# Mutating a helical minibinder against a Lactobacillales transposase

The target is a transposase from Lactobacillales, possibly a single domain of it.

Target sequence: MSERIRTILKKFYVTELQNEVLNQLVNDTGLQTFSNYARRMLFKETSLFMRFDESQFDELIYSLRRIQNNLRQLSKIAEQSQDSQAYRAMDYSRRLVSHYEKQLTRYHKKKKRKLLSKGA

Starting minibinder: MSKKLKKALGLIQLQLAAFAILLVVFENDDLPEEGAEKMDFLARVGKKSANPKEYIEAFKKAKEFLEENGKGEGAKEAIKGIDIFLEIFENS

Predicted structure:
Amino acid sequence: MSERIRTILKKFYVTELQNEVLNQLVNDTGLQTFSNYARRMLFKETSLFMRFDESQFDELIYSLRRIQNNLRQLSKIAEQSQDSQAYRAMDYSRRLVSHYEKQLTRYHKKKKRKLLSKGA
Amino acid sequence: MSKKLKKALGLIQLQLAAFAILLVVFENDDLPEEGAEKMDFLARVGKKSANPKEYIEAFKKAKEFLEENGKGEGAKEAIKGIDIFLEIFENS
Repeated sequence: MSERIRTILKKFYVTELQNEVLNQLVNDTGLQTFSNYARRMLFKETSLFMRFDESQFDELIYSLRRIQNNLRQLSKIAEQSQDSQAYRAMDYSRRLVSHYEKQLTRYHKKKKRKLLSKGA
Repeated sequence: MSKKLKKALGLIQLQLAAFAILLVVFENDDLPEEGAEKMDFLARVGKKSANPKEYIEAFKKAKEFLEENGKGEGAKEAIKGIDIFLEIFENS
């Protein structure tokens, strides 16, 4: 297993009423811990709470382009062997790769513009 | 479909399912970190795996995750891709 990324503890006190409200806010989603909720709210508008950074974007795009090239090669094999089921599955997968590349690029541009508008 | 083509397609579908889950995570800020970690694991396994049948259960769990948490066209397309993988390795 890799080492933990988050190693620094920060603390603050709340009243009992504040604690009840905070627990309700965390529980409303059912998908978050208190730590995840607190980090999201405290760093909501900063690049420090990004799920997706520049190096991960480059790696993911490179992986998608490798998949695209592999699918192109496999589609030729399926076509030459007249395996229409394999060809259709690979053709659909190529369209998915194109869709995912567009979505990742669009998401990256949105995050980049948001960061520049705040920090430029 | 030949065994070699089936195996190659299965490995690609494993990687595409991992990307689909990542897109759901990126589009929904409320998902737990555990979901993102499962995505990274599936992508790493897909790069190294030689046997797509080992990941039938993982793809079924990824489908359930997308059905419960996925929103938008990306999640719908990912579910379709997982169903193609399952059809190839369960019913072909």

The binder sits on the target mainly through helices 1 and 4. Along helix 1, binder L5, L9, I12, L16, F19 and L23 meet a hydrophobic strip that includes target L74, M90, L71, V97, L60 and L104. On helix 4, binder E77, K80 and I84 gather around target Y92. Every structure and binding outcome here is predicted, not measured.

## The ends of helix 1

Round 1. Carrying L5E and A8L, the binder is predicted to be severely impaired relative to the starting design, which stays the current lead. Binder L5 originally rests against target L74, A78 and M90, and binder A8 also meets that leucine. The mutant cannot be placed reliably. A buried charge or crowding could be responsible.

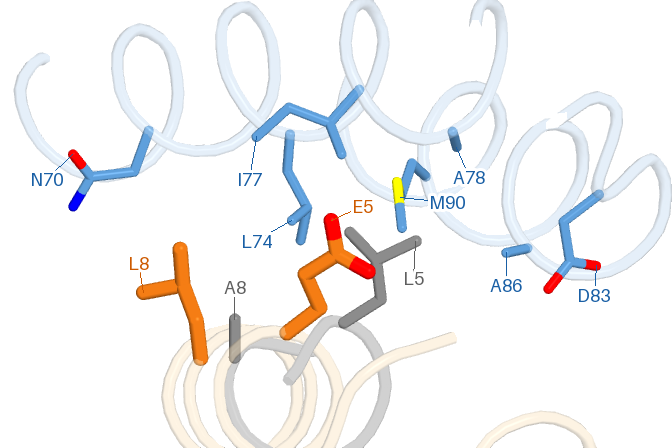
L5E and A8L near target L74, A78 and M90, with old side chains gray, new ones orange and target residues blue. In every panel, a dashed line is a polar contact in that particular model; only those that persist from model to model count as bonds in the text.

Round 2. With L22Y and V25I, the binder is expected to attach less firmly than the current lead, and both are dropped. Binder L22 lies against target L60, while binder V25 only grazes target R51. No dependable pose emerges afterward. The larger, more polar tyrosine may fit poorly, though it is not tested alone.

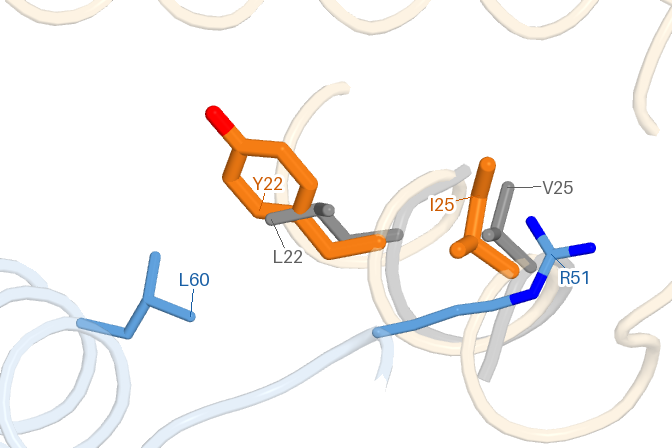
L22Y and V25I beside target R51 and L60.

## Helix 4 along target Y92 and Y100

Round 3. A78G on this target: a predicted improvement, and it enters the current lead. Binder A78 scarcely reaches target Y100, whereas the glycine hydrogen-bonds to it through the backbone. Removing the methyl group plausibly lets the helix approach the tyrosine. Elsewhere, binder L9 gains target A86 and binder L5 loses target M90.

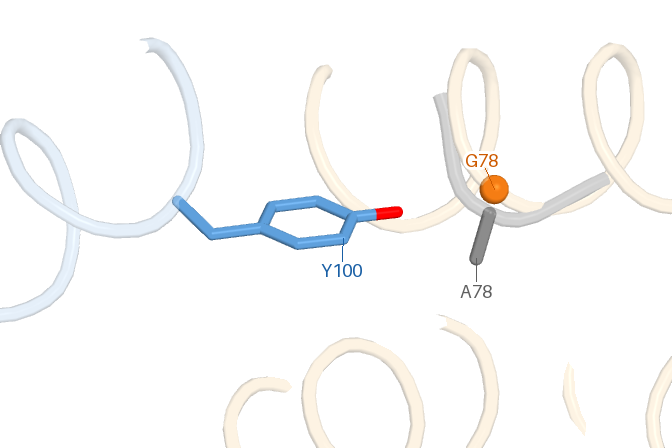
A78G beside target Y100.

Round 4. G74F with I84M is computed to be unfavorable for binding, so the current lead stands. Binder G74 skims target H99 and Y100, while the phenylalanine leans on target Q103. Binder M84 keeps the isoleucine's partners, target A89 and Y92. The pose shifts, with binder L5 recovering target M90 and binder L23 losing target Q103. The new ring may displace the binder, but the methionine could also contribute.

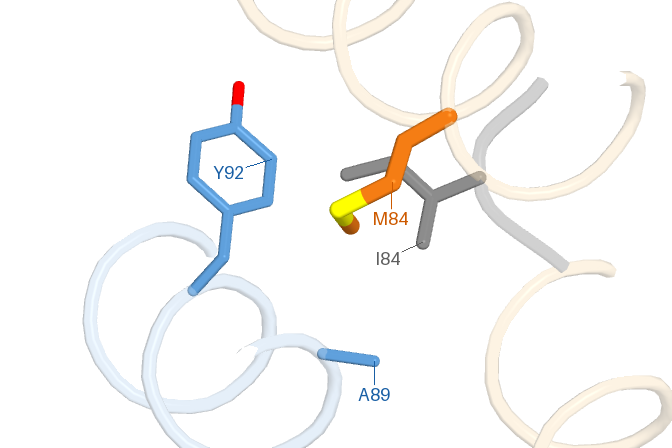
I84M with target A89 and Y92.

Round 5. Carrying E77I and G81M, the binder is heavily impaired in modelled binding, and the pair is discarded. Binder E77 hydrogen-bonds to target Y92, and binder G81 sits just off target Y92 and L96. The mutant has no trustworthy placement. Isoleucine cannot make a side-chain hydrogen bond, and methionine may need more room than the glycine site offers.

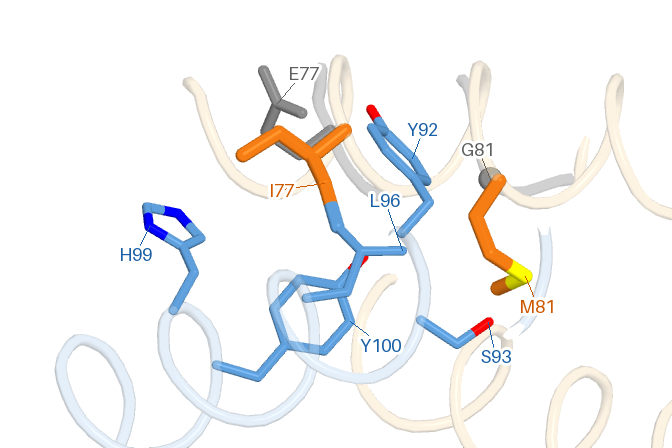
E77I and G81M near target Y92, L96 and H99.

## The binder's N-terminus and periphery

Round 6. With M1D, L5M, D29H and A36Q, the binder is expected to attach far less firmly, and none is kept. Binder M1 touches target Q85 and A86 and makes a backbone hydrogen bond to target D83. Binder L5 covers target L74 and A78, while binder D29 and A36 have no stable partners. The mutant complex is too uncertain to read. One possible cause is repulsion between the new aspartate and target D83.

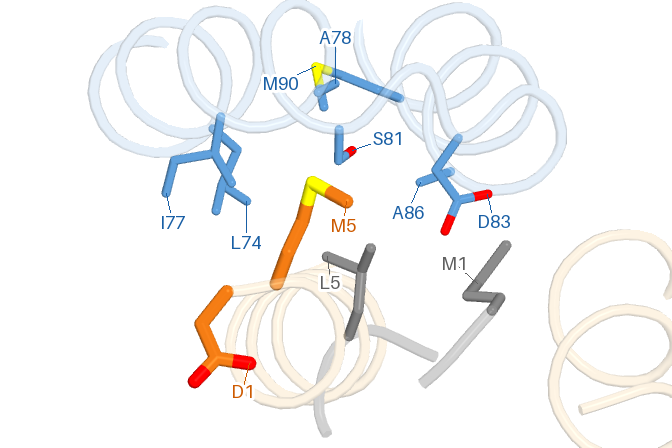
L5M and M1D near target L74, A78, D83 and A86.

## The central strip and its edges

Round 7. L23F plus G74S on this target: a predicted gain, and both join the current lead. Binder F23 keeps the leucine's contacts with target Y100, Q103 and L104. Where glycine hardly touched, binder S74 hydrogen-bonds to target H99 and meets target Y100 through packing and a backbone hydrogen bond. As the pose shifts, binder E73 reaches target H99 and binder A20 leaves target Y100. Both a broader ring and a small hydroxyl seem suited to this aromatic patch, and the credit cannot be divided.

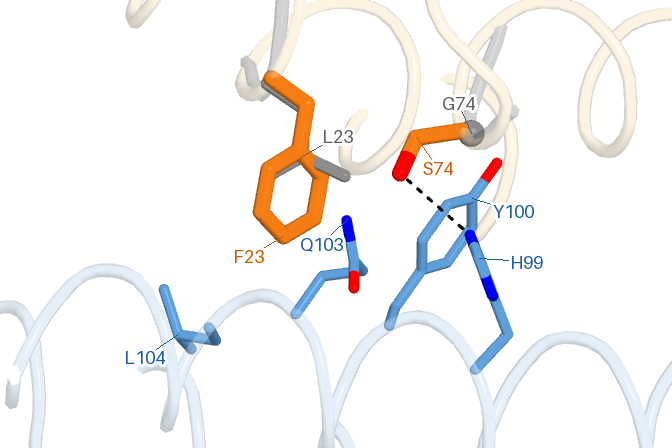
L23F and G74S with target H99, Y100, Q103 and L104.

Round 8. Q15E with F19Y is predicted to be roughly neutral for binding and is not adopted. Binder E15 retains target I67 and adds a salt bridge to target R66. Binder Y19 retains target L60, L64 and Y100, adds L104, and hydrogen-bonds to the L60 backbone. The cost of stripping water from these polar groups may cancel the new bonds.

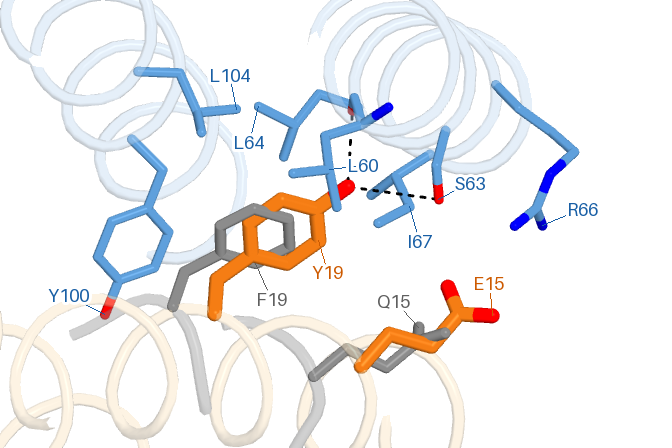
F19Y and Q15E with target L60, L64, R66, I67 and Y100.

Round 9. Carrying F26E, A36V, E77K and F85M, the binder improves in computed binding and becomes the current lead. Binder F26 contacts target L31, F52 and Y107, whereas the glutamate keeps only Y107 and hydrogen-bonds to it. Binder K77 loses the side-chain bond to target Y92, preserves the backbone one and lies against target H99. Binder M85 loosens contact with target A89, and binder V36 still has no steady partner. The pose moves, restoring a starting hydrogen bond between binder Q13 and target S93. No single mutation can be credited.

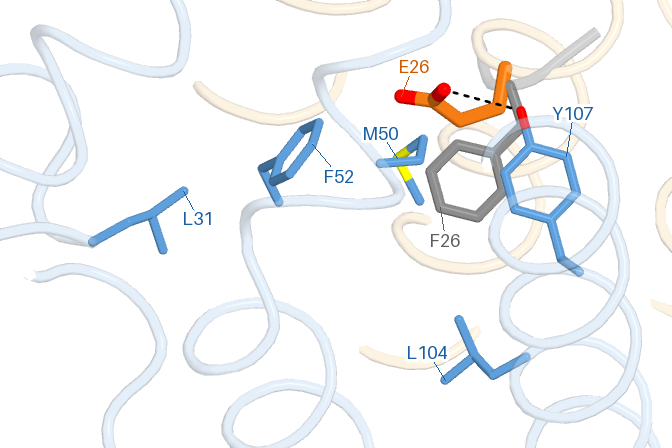
F26E near target L31, F52 and Y107.

Round 10. With L9Q, V36Y, D40H and G81L, the binder is expected to hold much less firmly, so the current lead stays. Binder L9 sits on target A86 and M90, binder G81 brushes target Y92, and binder V36 and D40 lack lasting contacts. The mutant finds no convincing pose. Glutamine may be too polar for its patch, and bulk at binder position 81 is again a suspect.

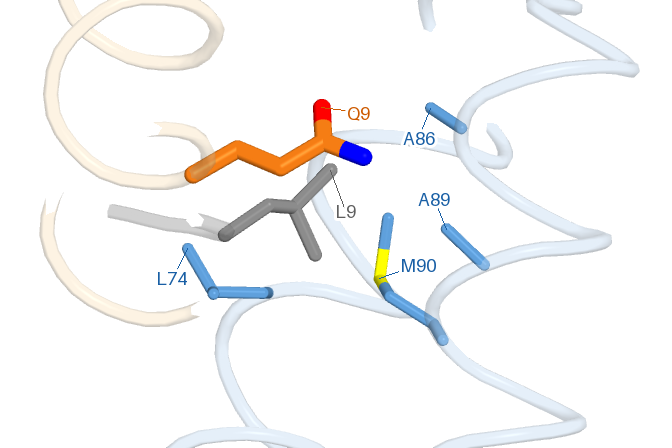
L9Q near target A86 and M90.

## The middle of helix 1

Round 11. L16I on this target: a predicted impairment, and leucine stays. Either side chain touches target I67, S93, L96, V97 and Y100. Helix 1 gains some packing, including binder A20 on target Y100, but binder E87 loses a salt bridge to target R88. The local contacts do not explain the result, though isoleucine's β-branch may fit the helix less comfortably.

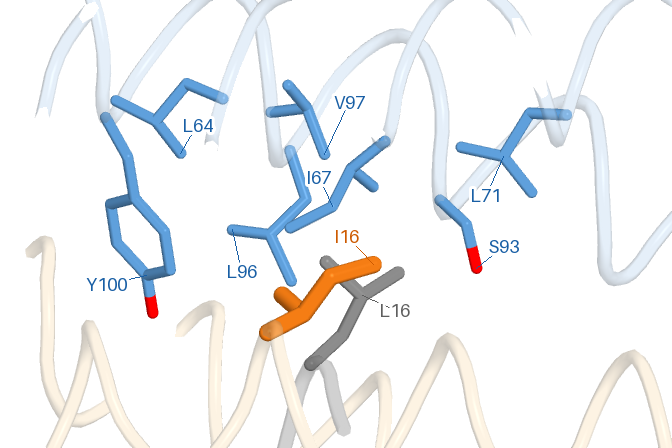
L16I among target I67, S93, L96, V97 and Y100.

Round 12. L16V with F23Q is modelled as strongly unfavorable for binding and is set aside. In the current lead, binder L16 fills the site just described and binder F23 covers target Y100, Q103 and L104. The mutant yields no reliable complex. Both mutations remove nonpolar surface, which probably undermines the central packing.

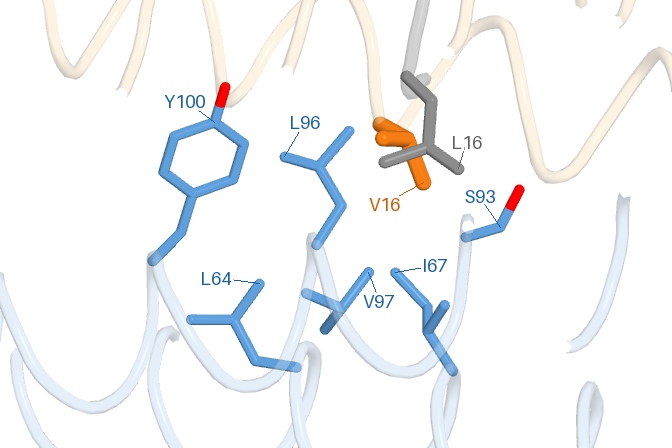
L16V among target I67, L96, V97 and Y100.

Round 13. Carrying Q13R and F23I, the binder is predicted to be greatly impaired, and the current lead holds. The mutations replace the glutamine bonded to target S93 and the ring against target Y100, Q103 and L104, leaving the pose unresolved. Arginine may be too large, or isoleucine the wrong shape.

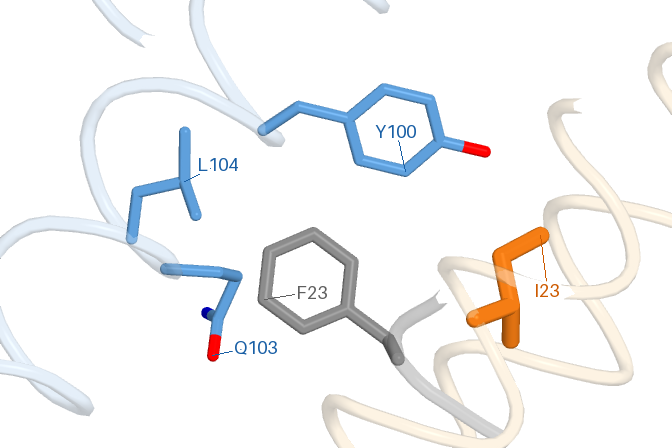
F23I with target Y100, Q103 and L104.

## Polar flanks around target Y92 and H99

Round 14. With Q13S and K80R, the binder is expected to attach about as firmly as the current lead, which is retained. Binder S13 loses the hydrogen bond to target S93, binder R80 rests on target Y92 as lysine did, and binder L16 slips off target V97. The lost hydrogen bond appears dispensable, unless arginine compensates.

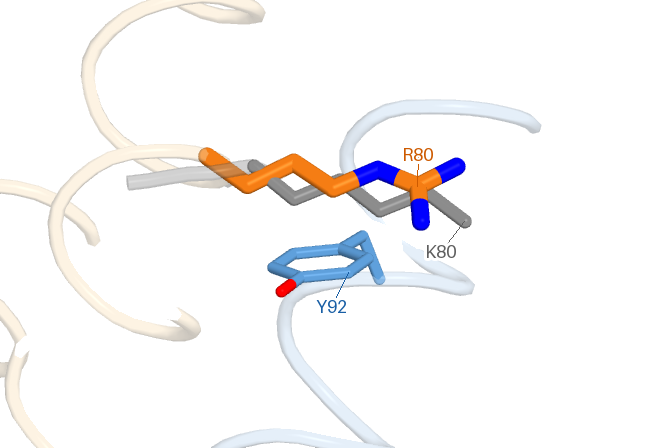
K80R beside target Y92.

Round 15. K47I with K77H is computed to be unfavorable for binding, and neither carries forward. Binder H77 keeps the backbone bond to target Y92 and the contact with H99, adding a side-chain bond to that tyrosine and packing against target L96. Binder E26 gains a salt bridge to target K111, while binder position 47 has no steady partner either way. These richer contacts leave the decline unexplained.

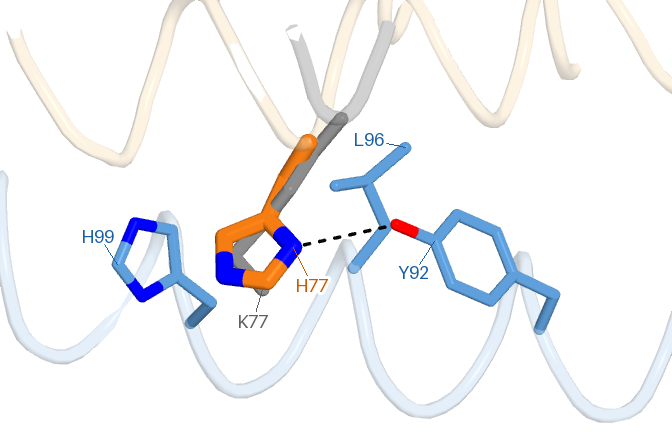
K77H with target Y92, L96 and H99.

Round 16. E73K on this target: a predicted wash, so glutamate stays. Binder E73 lies against target H99, which lysine only skims, and binder E26 loses its packing against target Y107. Tolerance of a charge reversal suggests that this edge contact contributes little.

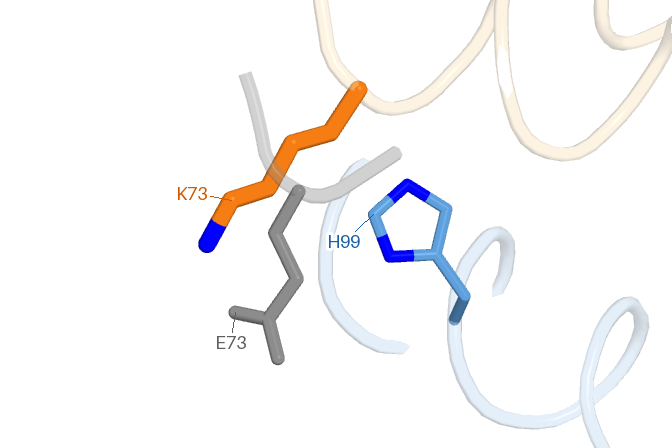
E73K beside target H99.

## Beside the contact surface

Round 17. Carrying L11D and D29P, the binder is predicted to bind better than the current lead and replaces it. Neither position contacts the target consistently, before or after, so contacts offer no explanation. Proline might stiffen the loop after helix 1, or aspartate might suit an exposed site better than leucine.

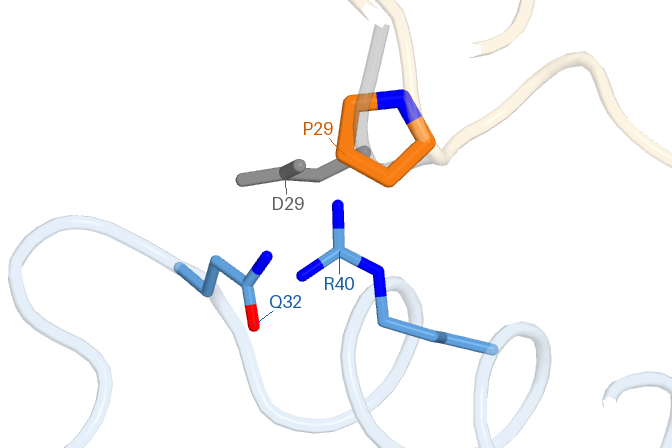
D29P with target Q32 and R40.

## The whole interface

The best design comes from round 17 and carries L11D, L23F, F26E, D29P, A36V, G74S, E77K, A78G and F85M. Its predicted binding is far better than that of the start, and its interface is confidently modelled.

Final sequence: MSKKLKKALGDIQLQLAAFAILFVVEENPDLPEEGVEKMDFLARVGKKSANPKEYIEAFKKAKEFLEENGKGESAKKGIKGIDIMLEIFENS

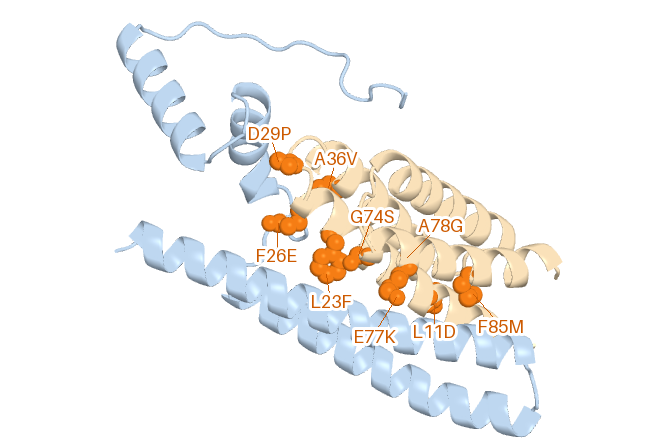
The final complex, with the target pale blue, the binder pale orange and side chains that differ from the start as orange spheres.

The predictions favor a continuous hydrophobic face on helix 1, where binder L5, A8, L9, I12, L16, F19, L22 and F23 cover the target's nonpolar strip. Leucine is preferred over isoleucine at binder position 16, and leucine or phenylalanine serves at 23. The end of this face accepts acids: in the final model, binder E26 pairs with target K111 and binder E27 hydrogen-bonds to target Y107.

On helix 4, they favor small residues near target H99 and Y100, with glycine at binder position 78 and, less certainly, serine at 74. Longer side chains at binder K77, K80 and I84 flank target Y92, and binder E87 pairs with target R88.

The predictions argue against β-branching at binder position 16. On evidence from combined mutations only, they also discourage polar residues at binder positions 5, 9 and 23 and bulk at 74 and 81. Extra hydrogen bonds and salt bridges do not reliably improve modelled binding, so a close fit around target Y100 appears to be the better guide.